Researcher: The target is a bacterial plasmid stabilization protein: MNNTTHYENVNFLRELAENLPRIMPSDNATRNAELLQRLANEELAQAEYEERVRAKVAIARADSRPGITTEQLRQQLQNRYQALRDDV

The starting minibinder is: SPENMSEETRKDFMKALEKLAKSRFLKIAASAKSEEELVERLRNLAKFVEKTFGVSYDKVVAIMGEAAAGANPYLLRVVGRLN

Predicted starting complex, target first:
Amino acid sequence: MNNTTHYENVNFLRELAENLPRIMPSDNATRNAELLQRLANEELAQAEYEERVRAKVAIARADSRPGITTEQLRQQLQNRYQALRDDV
Amino acid sequence: SPENMSEETRKDFMKALEKLAKSRFLKIAASAKSEEELVERLRNLAKFVEKTFGVSYDKVVAIMGEAAAGANPYLLRVVGRLN
Repeated sequence: MNNTTHYENVNFLRELAENLPRIMPSDNATRNAELLQRLANEELAQAEYEERVRAKVAIARADSRPGITTEQLRQQLQNRYQALRDDV
Repeated sequence: SPENMSEETRKDFMKALEKLAKSRFLKIAASAKSEEELVERLRNLAKFVEKTFGVSYDKVVAIMGEAAAGANPYLLRVVGRLN
């Protein structure tokens, strides 16, 4: 699920919560509106978490040396690991 | 999961959900820039409602179909693509 979809879901839940007492006046309307706001806050937190993960991945990929393949990097790491074990 | 919701609370959510799902359908239809975007956003809405409230995907699509039938034949055809 992308962040645009998360934000649409947040907006839907908040709109429902804001309109619930008006659309459906009942003794439980305030409690139901609070539940929906809590669900919207959870959806927003998920979107922000996913954005932070994407940002960290993008930083790691930008830190990779140009022209080195994933296989070359994996090989360099394996060689480095082997060298450390031999020194111990 | 809404398993702890009373039957009265569930009915309250469903009535409000129906009204606002119809409104959101029309807003998405007015703002989407392509039919592919429209179908995708409507599918995402129906999936989200199913996940969050336990209302089946097909029931949400039927609610959208009621709004589409009151609007125009193009939107009714688009709702048909959601299955």

Modeller: All structures here are computed, not measured, as is every verdict on whether a substitution strengthens, weakens or maintains binding.

Researcher: What does A to D at position 16, in the binder's first helix, do?

Modeller: It is predicted to be harmful. The alanine rests against target I23, and the aspartate design has no reliable pose. A charge probably fits poorly beside that hydrophobic side chain.

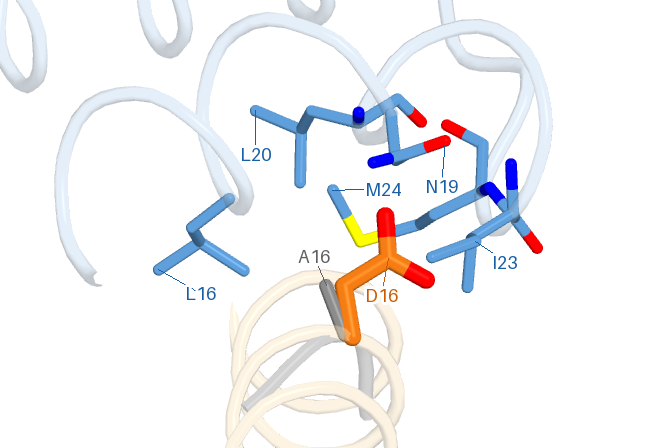
A to D at position 16, overlaid on the earlier pose near target I23, with the old side chain gray, the new one orange and target residues blue. Here and below, any dashes link polar atoms that lie close in one sampled model; a bond that most other predictions lack is treated as absent in the text.

Researcher: And F to G at position 48, in the second helix?

Modeller: That is a large predicted loss. Binder F48 lies against target N9 and L13, and no dependable complex emerges without it. Glycine removes the ring's packing surface and may also loosen the helix.

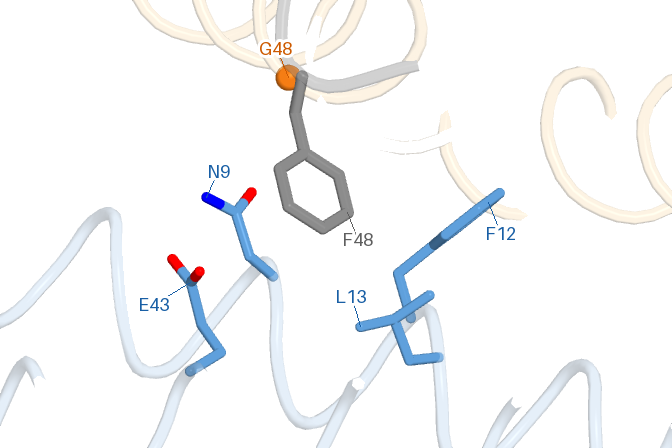
F to G at position 48, overlaid on the earlier pose near target N9, F12 and L13.

Researcher: What about R to M at position 24, in the first helix?

Modeller: The design is predicted to bind worse. Binder R24 touches target N11 and F12, hydrogen bonds to N11 and forms a salt bridge with E15. Methionine's placement is uncertain, but it cannot replace those polar links, which likely matters.

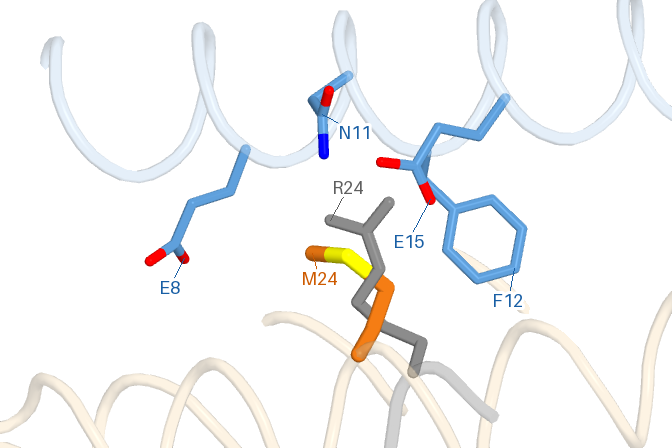
R to M at position 24, with target N11, F12 and E15.

Researcher: F to W at position 13, on the same helix?

Modeller: It is predicted to be harmless, with no gain. Binder F13 only grazes target M24 and L36, whereas tryptophan packs against both, plus L20 and N32. Binder F53 also reaches target F12, but binder R24 loses its hydrogen bond to target N11. These changes may cancel out, and phenylalanine stays.

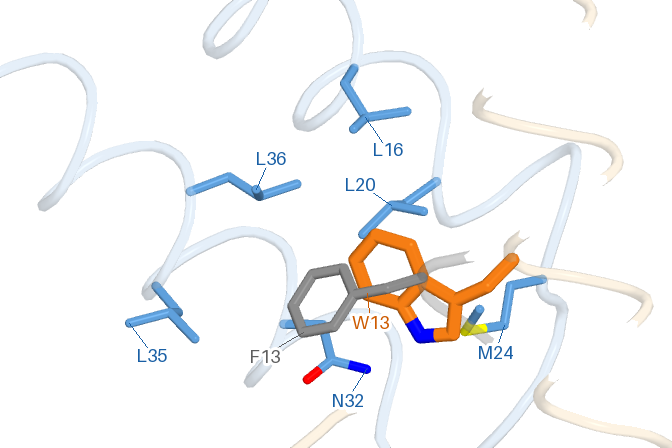
F to W at position 13, with target L20, M24, N32 and L36.

Researcher: How does F to S at position 48 fare?

Modeller: The calculation strongly disfavors it and gives no trustworthy pose. Small, polar serine presumably cannot cover target N9 and L13 as the ring does.

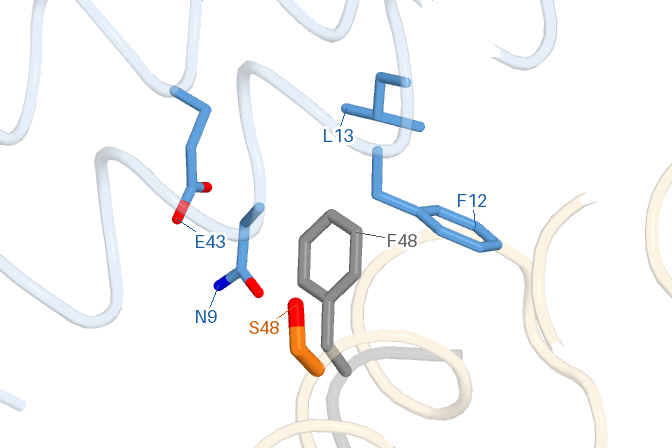
F to S at position 48, overlaid on the earlier pose near target N9 and L13.

Researcher: L to V at position 45, in the second helix?

Modeller: The predicted effect is negative. Binder L45 meets target F12, while valine's contacts are uncertain. Being shorter and less suited to helices, valine may fail to reach that ring.

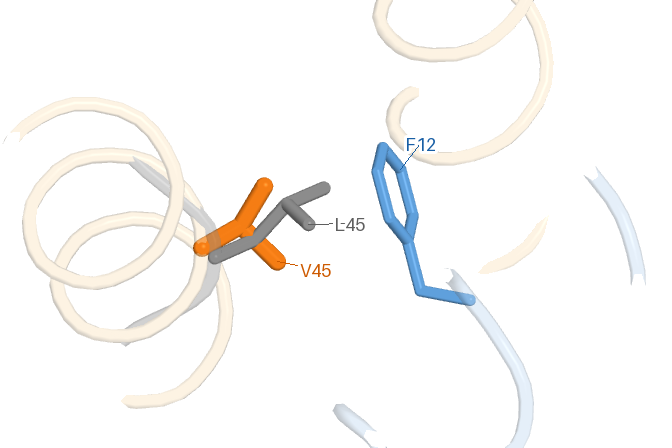
L to V at position 45, with target F12.

Researcher: And F to N at position 48?

Modeller: It is predicted to be very harmful, with no convincing bound arrangement. A polar amide is probably a poor replacement for the ring against target N9 and the hydrophobic L13.

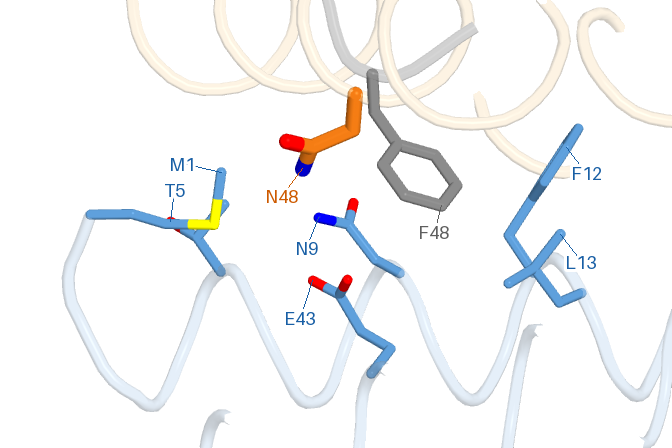
F to N at position 48, overlaid on the earlier pose near target N9 and L13.

Researcher: What about F to W at position 48?

Modeller: This design is predicted to bind far worse and cannot be placed reliably. Tryptophan is aromatic but bulkier. Since glycine, serine and asparagine also fare badly, the site by target N9 and L13 seems to need phenylalanine's particular size and shape.

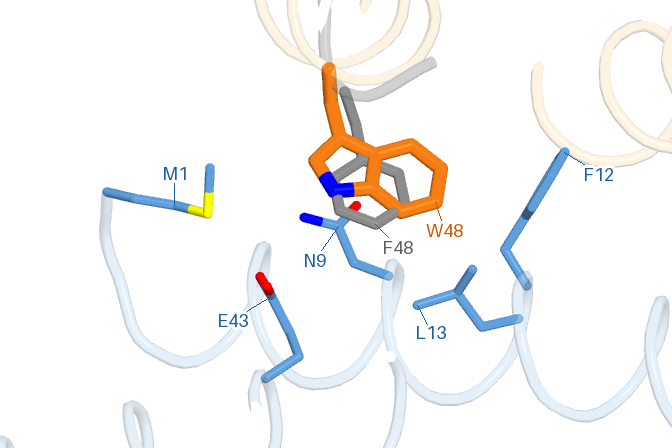
F to W at position 48, with target N9, F12 and L13.

Researcher: A to L at position 16?

Modeller: The predicted effect is neutral, so alanine stays. Leucine keeps the contact with target I23 and adds target L16, N19 and L20, while binder D12 also reaches I23. However, binder R24 loses its hydrogen bond to target N11, and binder L45 leaves target F12. The position seems to accept hydrophobic bulk more readily than charge.

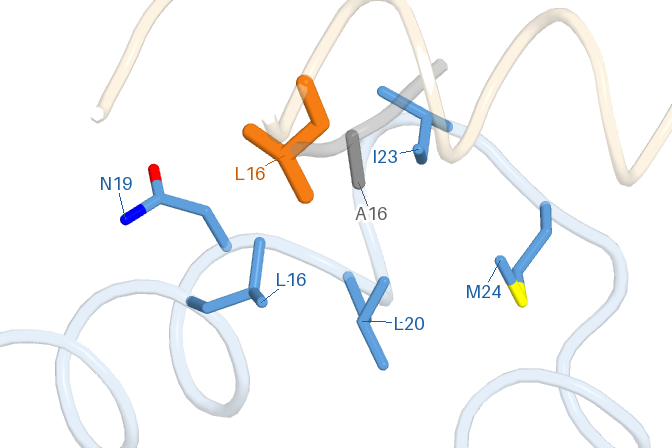
A to L at position 16, with target L16, N19, L20 and I23.

Researcher: A to I at position 21, in the first helix?

Modeller: That is a large predicted gain, and this design becomes the current lead. Alanine scarcely reaches target F12, whereas isoleucine packs against it. The larger hydrophobic side chain probably fills out a pocket for that ring, alongside binder L17, L45 and V49.

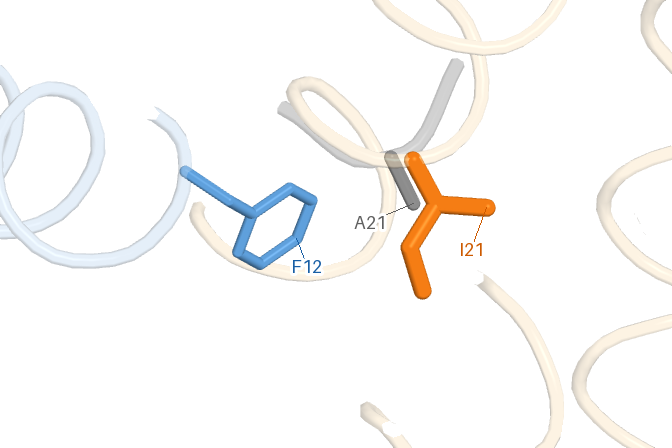
A to I at position 21, with target F12.

Researcher: On the current lead, what does R to M at position 24 do?

Modeller: It is strongly disfavored by the calculation, and the pose is unresolved. Arginine here touches target F12 and keeps its polar links to N11 and E15. The added packing from binder I21 apparently cannot make up for them.

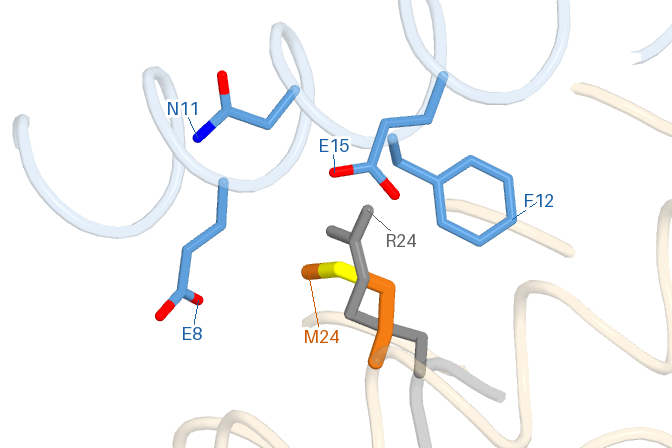
R to M at position 24, with target E8, N11, F12 and E15.

Researcher: L to Y at position 45?

Modeller: The predicted loss is large. Leucine's packing against target F12 gives way to an uncertain pose. With both the smaller valine and the larger, more polar tyrosine disfavored, this spot appears to need a close hydrophobic fit.

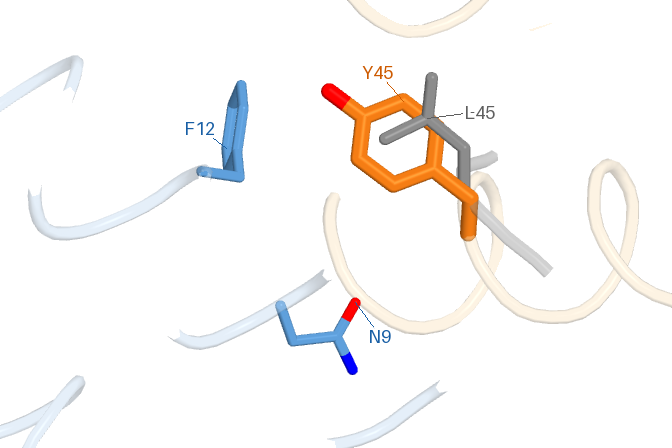
L to Y at position 45, with target N9 and F12.

Researcher: And I to L at position 21?

Modeller: Predicted binding is about the same, and the current lead keeps isoleucine. Both side chains sit against target F12, suggesting that hydrophobic reach matters more here than where the chain branches.

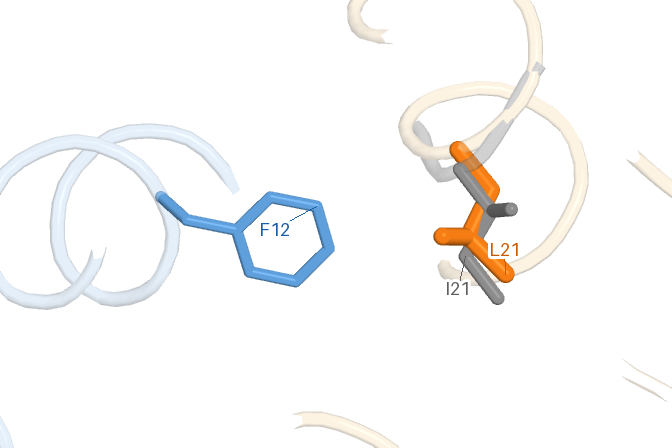
I to L at position 21, with target F12.

Researcher: T to I at position 52, in the second helix?

Modeller: The calculation shows no real preference, so threonine remains. Either residue only brushes target L13 and L39, so the extra hydrophobicity probably has little to act on.

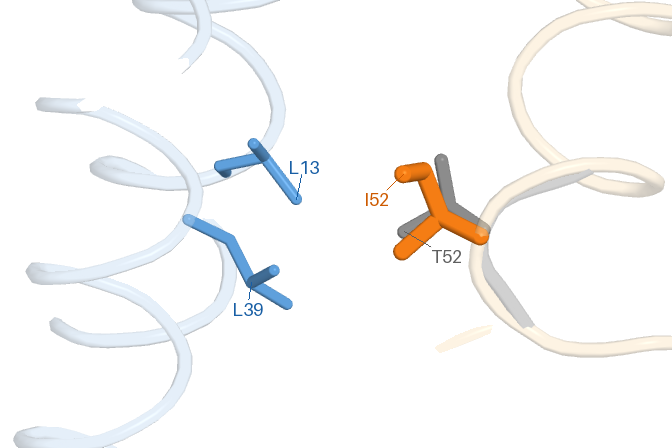
T to I at position 52, with target L13 and L39.

Researcher: N to D at position 44, on that helix too?

Modeller: It is predicted to be very harmful. Both residues touch target T5. Elsewhere, binder F48 gains contact with target F12 as binder V49 loses it, and the salt bridge from binder K27 to target E15 disappears. The new charge may shift the interface, though the local contact doesn't explain the loss.

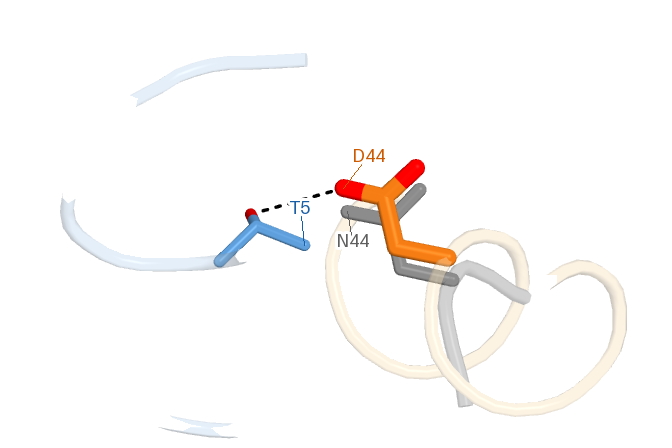
N to D at position 44, with target T5.

Researcher: What about D to E at position 12, in the first helix?

Modeller: The predicted effect is strongly negative. Aspartate rests on target M24, while glutamate merely skims target I23. Binder F13 and F48 gain contacts with target M24 and F12, respectively, without rescuing the design. The charge is unchanged, so the extra length is the likely problem.

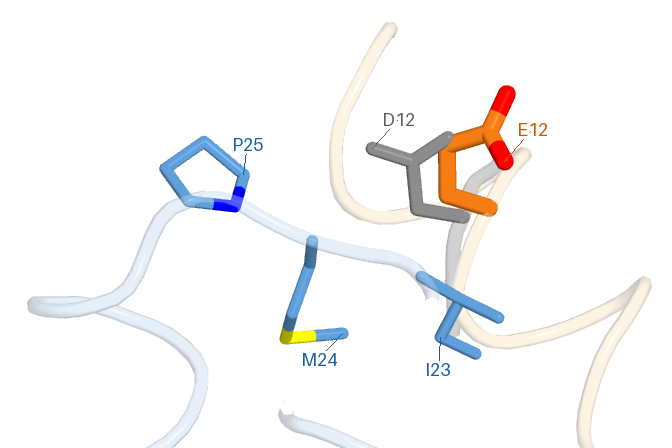
D to E at position 12, with target I23, M24 and P25.

Researcher: F to G at position 13?

Modeller: The design is predicted to bind much worse. In the current lead, binder F13 nestles against target L16, L20 and L36, and glycine yields no credible pose. Given that tryptophan is tolerated in the starting design, this hydrophobic patch seems to need a large side chain.

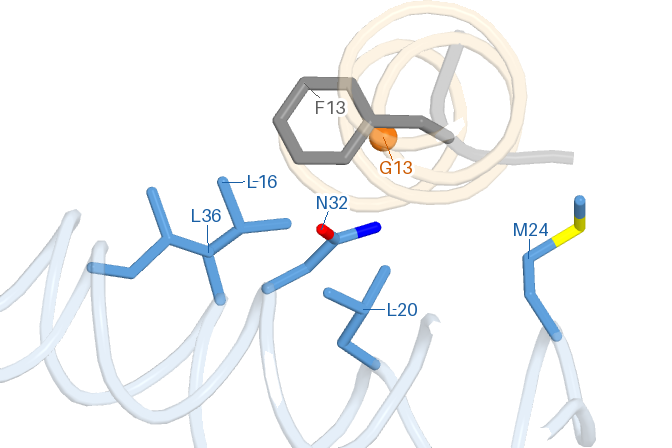
F to G at position 13, with target L16, L20 and L36.

Researcher: And D to Y at position 12?

Modeller: It is a predicted loss. Tyrosine keeps the contact with target M24 and adds I23 and P25, so the contacts don't account for the result. As with glutamate, a longer side chain may suit the position less well.

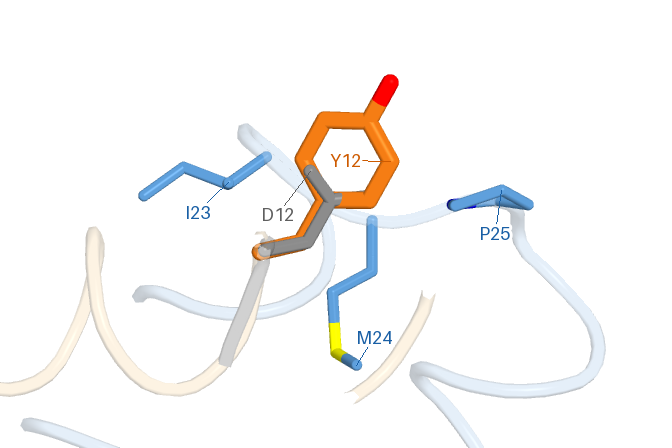
D to Y at position 12, with target I23, M24 and P25.

Researcher: T to D at position 9, in the first helix?

Modeller: It is predicted to be helpful and joins I21 in the current lead. Threonine touches and hydrogen bonds to target N28. Aspartate also bonds to N28, adds a hydrogen bond to target S26 and packs against M24, possibly anchoring that loop through its carboxylate. Binder F13, K15 and F48 also gain contacts with target M24, I23 and F12, respectively.

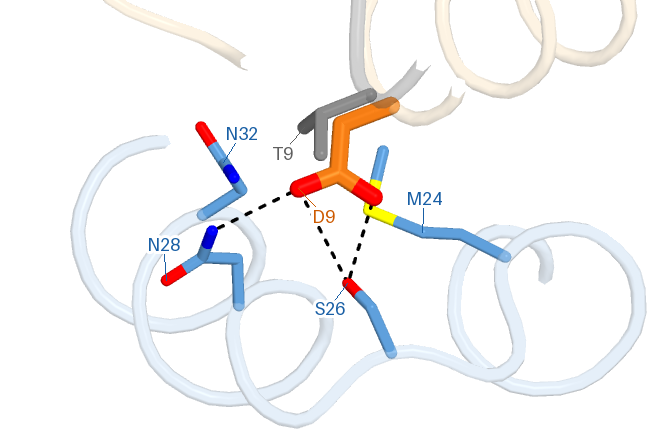
T to D at position 9, with target M24, S26 and N28.

Researcher: Which design ranks best overall?

Modeller: The one combining A to I at position 21 with T to D at position 9, which is predicted to bind far better than the start: SPENMSEEDRKDFMKALEKLIKSRFLKIAASAKSEEELVERLRNLAKFVEKTFGVSYDKVVAIMGEAAAGANPYLLRVVGRLN

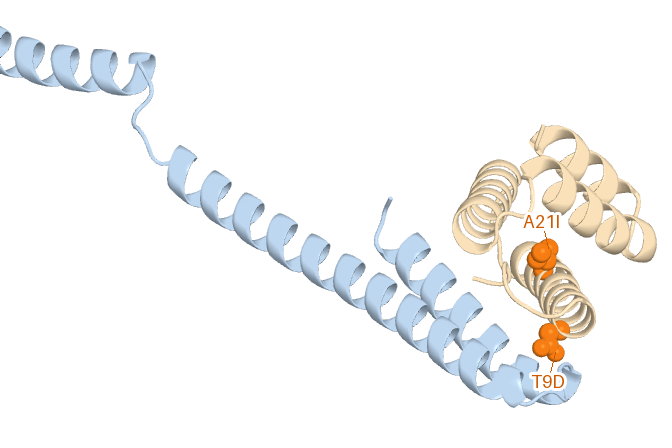
The final complex, with the target pale blue, the binder pale orange and the side chains that differ from the start as orange spheres.

Researcher: So what does this target want from a binder?

Modeller: The predictions favor a snug hydrophobic pocket around target F12, with isoleucine or leucine at binder position 21, leucine at 45 and phenylalanine at 48. Binder L17, L20 and V49 complete that pocket in the model. They also favor a large aromatic at binder position 13, facing target L20 and M24.

Among polar residues, they favor arginine at binder position 24 for target N11 and E15, aspartates at binder positions 9 and 12 beside the target's loop, and asparagine at binder position 44. They disfavor aspartate at binder positions 16 and 44, methionine at 24, glycine at 13, longer side chains at 12, and the smaller or larger replacements tried at 45 and 48. Extra contacts alone do not assure a predicted gain.